Biochemist: The target is an SCP-2 sterol transfer family protein from Micromonosporaceae, possibly a single domain of it.

Target sequence: MSEVTTRFFHSLGERAPELLPRRIHGTMRFDLQRGTEISYWFIAMRHGNMVVSQDQRDADCVVHVSEALFDRFTTGEANVISAMIRTECVLDGDIPLLMMFRRFFPAAPDAIDPRRMVRERQSR

Starting nanobody: DVQLQESGGGLVQAGGSLRLSCAASGSTFRFYKMGWWRQAPGKEREFVARIFRSGGTALADSVKGRFTISIDSAENTLALQMNRLKPEDTAVYYCFAKSGDEYWGQGTQVTVSS

Structural biologist: The structures are all models, so every effect on binding is a prediction rather than a measurement.

Biochemist: Numbering sequentially along each chain, what does the nanobody's K33→R in CDR1 do?

Structural biologist: It underperforms in silico. K33 forms a salt bridge with the target's D60. Arginine keeps the charge, yet the mutant has no reliable placement on the target, and the contacts don't say why.

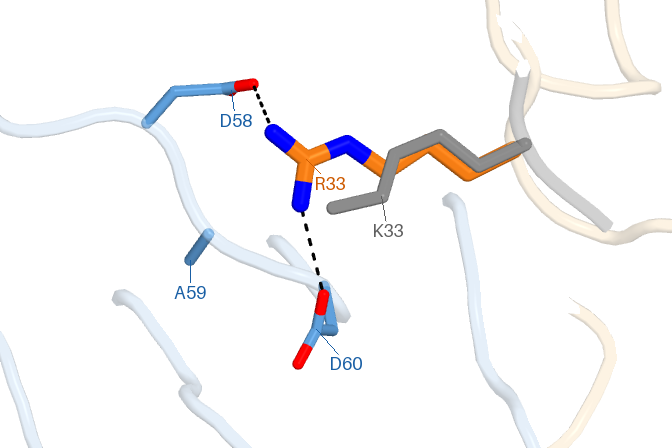
K33→R near target D58, A59 and D60, with the old side chain gray, the new one orange and target residues blue. These views use one predicted model apiece and draw its polar contacts as dashes; the description keeps to bonds found in a majority of the models.

Biochemist: And Y32→E next door?

Structural biologist: Predicted affinity falls. Y32 rests against the target's D60, G93 and D94, while the glutamate mutant's position is uncertain. A negative charge is probably unwelcome beside two aspartates.

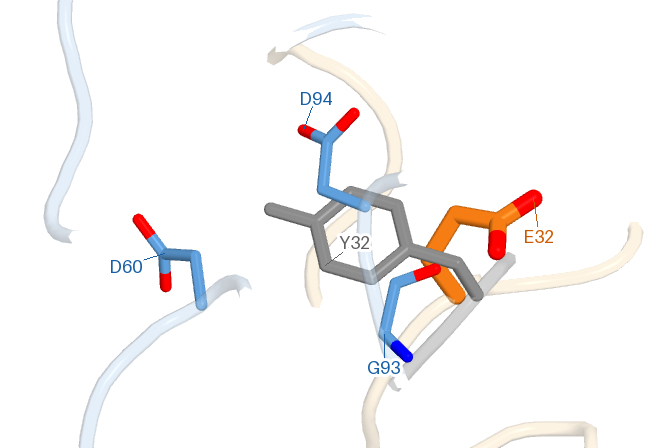
Y32→E with target D60, G93 and D94.

Biochemist: What about F52→L in CDR2?

Structural biologist: It is predicted to bind worse. F52 lies across the target's V62, D92 and G93, and with leucine no dependable complex emerges. The smaller, branched side chain may cover that patch poorly.

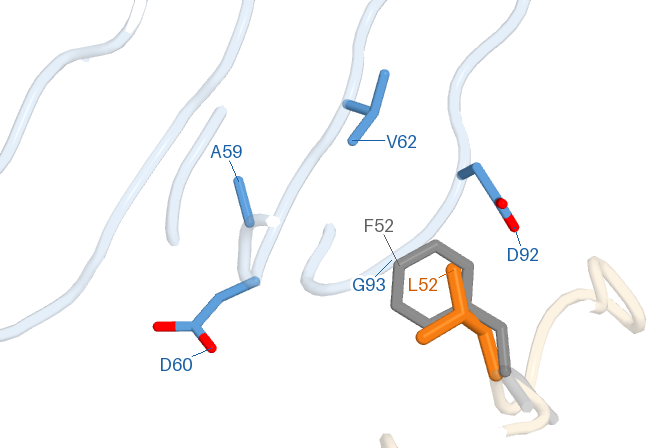
F52→L with target V62, D92 and G93.

Biochemist: How does G56→S, also in CDR2, fare?

Structural biologist: It outperforms the starting design by a wide margin in silico and becomes the baseline. Both glycine and serine only graze the target's D92, so the contacts don't explain the gain. Serine might stiffen the loop.

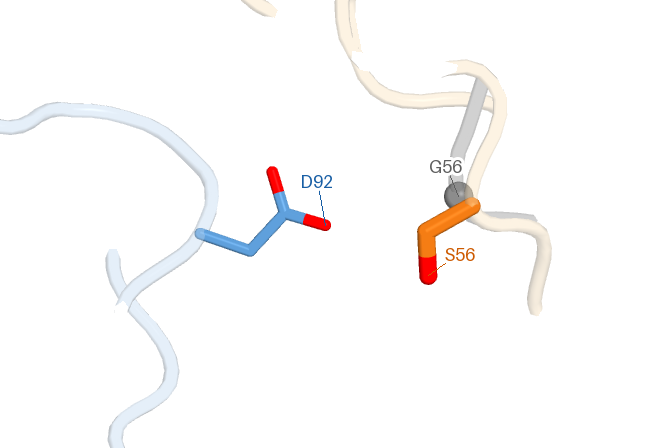
G56→S beside target D92.

Biochemist: With S56 in place, what does R50→N do in that loop?

Structural biologist: Predicted affinity drops sharply. R50 leans on the target's D58 and forms a salt bridge with it. Asparagine is shorter and neutral, which plausibly explains why the mutant cannot be placed with confidence.

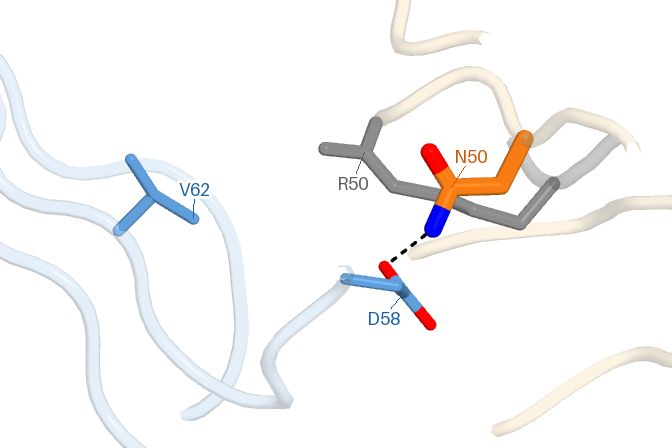
R50→N near target D58 and V62.

Biochemist: And F52→Y?

Structural biologist: That is far inferior by the score, with no trustworthy binding geometry. Tyrosine adds only a hydroxyl, so the ring's site against the target's V62, D92 and G93 may have little room for a polar extension.

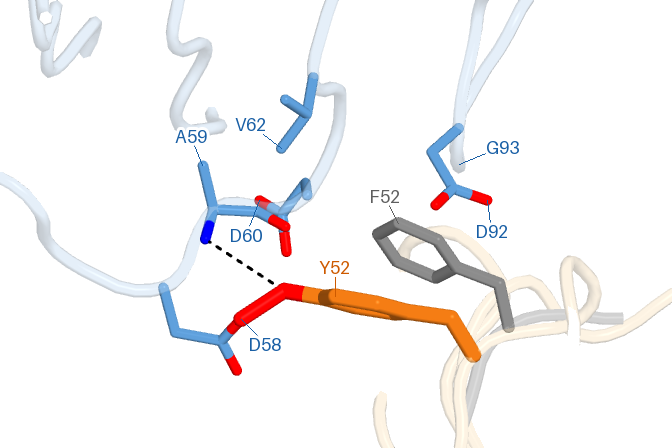
F52→Y with target V62, D92, G93 and their neighbors.

Biochemist: What happens with R50→W?

Structural biologist: It is predicted to be very harmful, and the pose becomes unreliable. Tryptophan offers bulk but cannot form a salt bridge with the target's D58. Together with asparagine, it suggests that the charge matters here.

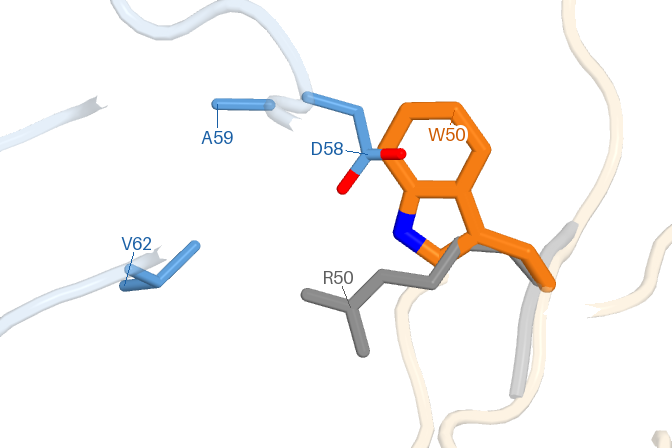
R50→W laid onto the earlier design's pose, near target D58, A59 and V62.

Biochemist: Back in CDR1, what about Y32→N?

Structural biologist: Predicted affinity rises, and N32 joins the baseline. Of tyrosine's target partners, D60, G93 and D94, asparagine keeps only D94, but the nanobody's F52 now reaches D60. A smaller side chain may let the loops settle differently, without the repulsion expected from glutamate.

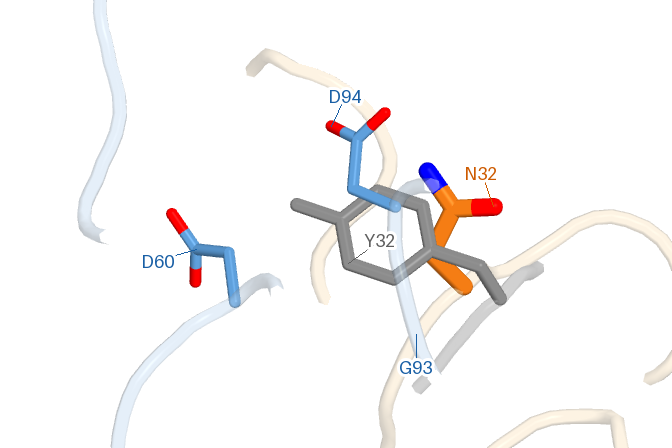
Y32→N with target D60, G93 and D94.

Biochemist: Moving to CDR3, how does K98→R do?

Structural biologist: It is superior by the score and is carried forward. Lysine touches only the target's D60, forming a salt bridge. Arginine lies against both D60 and D94, forms salt bridges with both, and hydrogen-bonds to the target's H25 backbone. Its broad guanidinium group seems suited to serving several partners. The nanobody's K33 also nestles against D60, although its E102 now sits near that like charge.

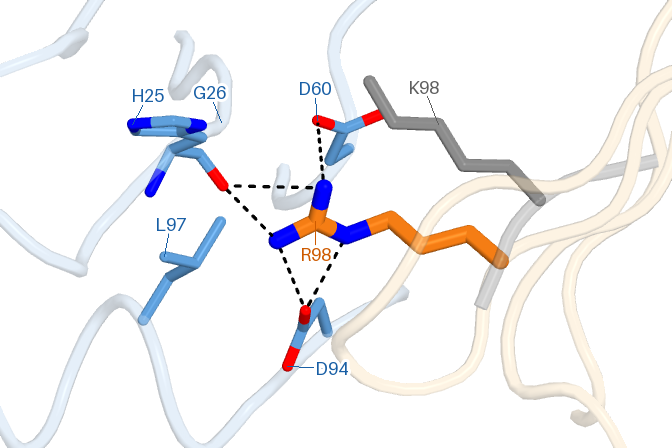
K98→R with target H25, D60 and D94.

Biochemist: What does K33→H do in CDR1?

Structural biologist: It is predicted to bind much worse. K33 by now forms salt bridges with the target's D58 and D60, whereas the histidine mutant has no convincing pose. Being shorter and mostly uncharged, histidine probably cannot sustain either pairing.

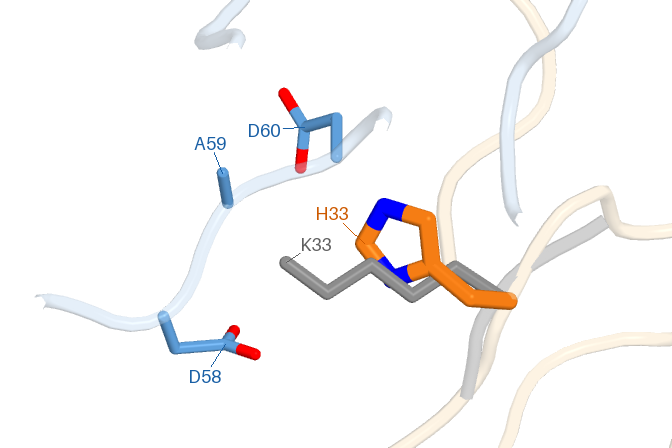
K33→H laid onto the earlier design's pose, near target D58, A59 and D60.

Biochemist: And G100→V in CDR3?

Structural biologist: It underperforms badly in silico. Glycine just brushes the target's D94, and valine makes no lasting contact. So small a contact change explains little, but the loop may need a backbone shape that glycine allows.

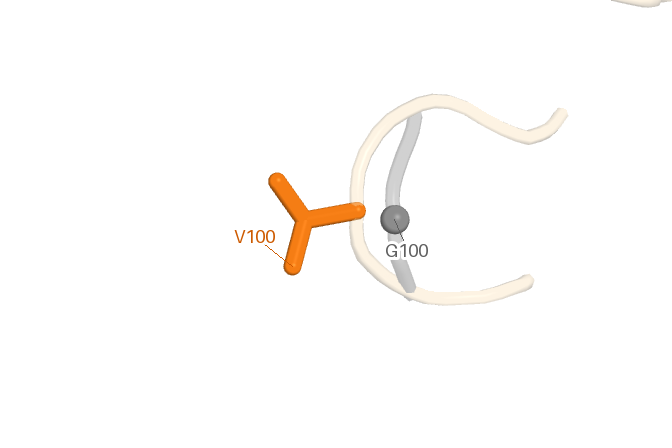
G100→V, with no target residue close enough to be drawn.

Biochemist: What about S54→L in CDR2 together with R98→L in CDR3?

Structural biologist: Predicted affinity falls steeply, and the complex is no longer well defined. S54 hydrogen-bonds to the target's D92, while R98 engages D60, D94 and the H25 backbone. Leucine side chains can make none of those polar bonds, though the two mutations' effects cannot be separated.

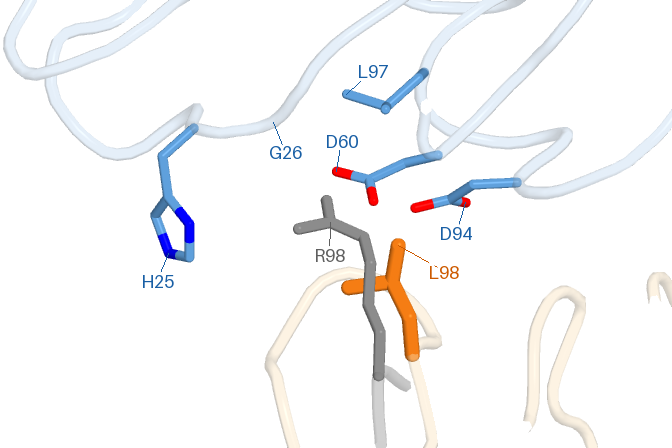
R98→L, one of the paired mutations, with target H25, D60 and D94.

Biochemist: How does F52→M fare?

Structural biologist: By the score it is far inferior. Methionine still touches the target's D92 and G93 but loses D60 and V62. The nanobody's S56 gains a hydrogen bond to D92, and its G100 backbone gains one to D94. These apparently cannot make up for the ring's broader coverage.

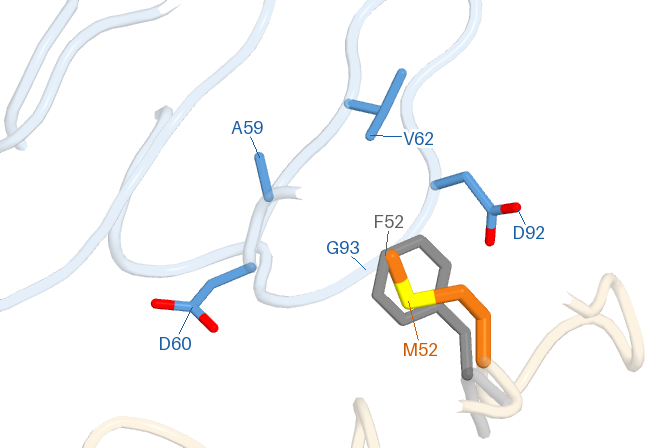
F52→M with target D60, V62, D92 and G93.

Biochemist: What about T28→I with K33→R, both in CDR1?

Structural biologist: The pair is predicted to be helpful, and both enter the baseline. Neither threonine nor isoleucine at 28 contacts the target consistently. R33 keeps lysine's salt bridges with the target's D58 and D60, and also rests against A59 and hydrogen-bonds to its backbone.

Biochemist: Yet K33→R alone underperformed in the starting design.

Structural biologist: Yes, so its effect may depend on the surrounding mutations. The added contacts make R33 a plausible contributor, but neither mutation is isolated in this background, so neither can take the credit.

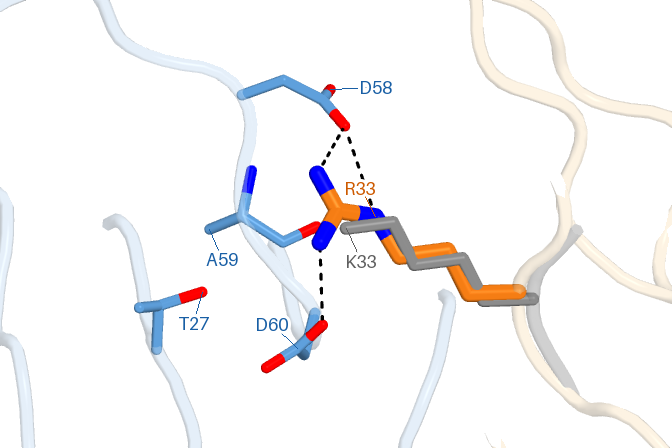
K33→R, one of the paired mutations, with target D58, A59 and D60.

Biochemist: And R98→Y with E102→R in CDR3?

Structural biologist: This mutant is predicted to bind far worse. R102 replaces a like-charge approach to the target's D60 with a salt bridge. However, Y98 gives up both of arginine's salt bridges and the bond to the target's H25 backbone, though it touches D60 and D94 and hydrogen-bonds to D94. The nanobody's R33 also loses its bond to A59 and its packing against D60. The losses seem to outweigh the gain, but E102→R alone remains untested.

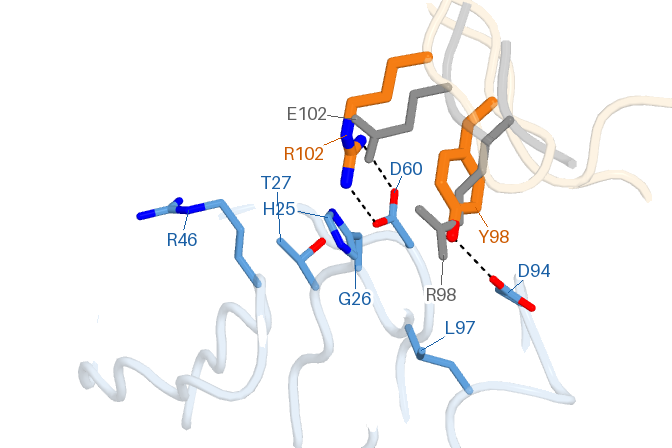
R98→Y and E102→R with target H25, D60 and D94.

Biochemist: What does F52→R do in CDR2?

Structural biologist: It is predicted to be strongly harmful, leaving the nanobody's placement in doubt. F52 contacts the target's D60, V62, D92 and G93. Despite the two aspartates, a positive charge apparently cannot substitute for the ring's fit.

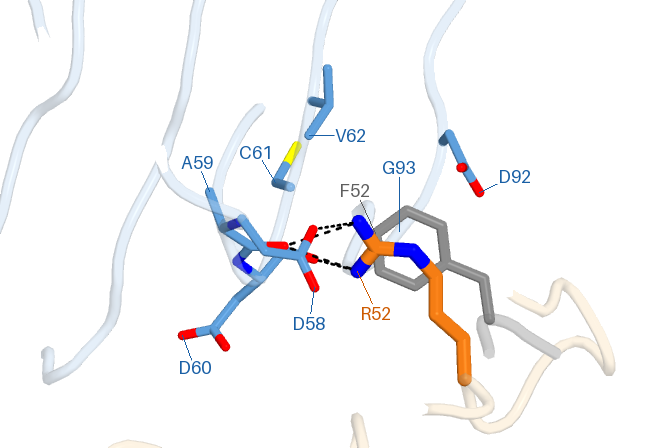
F52→R with target D60, V62, D92 and G93.

Biochemist: And F52→V?

Structural biologist: Predicted affinity plunges, again without a credible pose. Valine is hydrophobic but probably too short to span the target surface that phenylalanine covers.

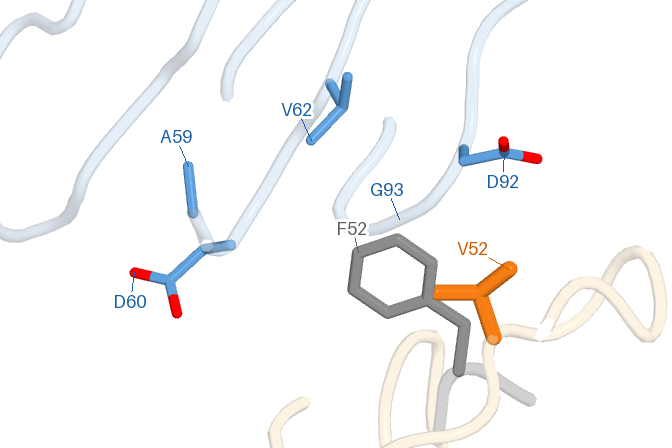
F52→V with target D60, V62, D92 and G93.

Biochemist: Which design comes out best overall?

Structural biologist: The one carrying T28→I, Y32→N, K33→R, G56→S and K98→R. It far outperforms the starting nanobody in silico, and its interface is modeled with confidence.

Final nanobody: DVQLQESGGGLVQAGGSLRLSCAASGSIFRFNRMGWWRQAPGKEREFVARIFRSGSTALADSVKGRFTISIDSAENTLALQMNRLKPEDTAVYYCFARSGDEYWGQGTQVTVSS

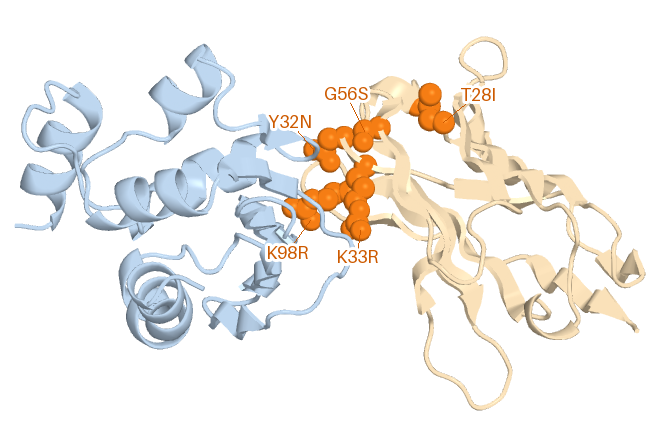
The final complex, with the target pale blue, the nanobody pale orange and side chains that differ from the start as orange spheres.

Biochemist: So what does this target want from a binder?

Structural biologist: The predictions favor long, positive side chains facing its acidic loops. The nanobody's R50 pairs with the target's D58, R33 with D58 and D60, and R98 with D60 and D94. R33 and R98 also bond to the target's backbone, though arginine at 33 is favored only in the later background, alongside I28.

At nanobody position 52 they favor phenylalanine, lying over the target's V62 and G93 and the adjacent aspartates. Leucine, tyrosine, methionine, arginine and valine all fare worse. Around that core, they favor neutral asparagine at 32, against the target's G93 and D94, along with serine at 56 and glycine at 100. The nanobody's S54 hydrogen-bonds to the target's D92, and its framework F47 rests against D58, though neither is tested alone.

The predictions argue against a negative charge at 32, a branched side chain such as valine at 100, and giving up the positive charge at 33 or 50, and probably at 98.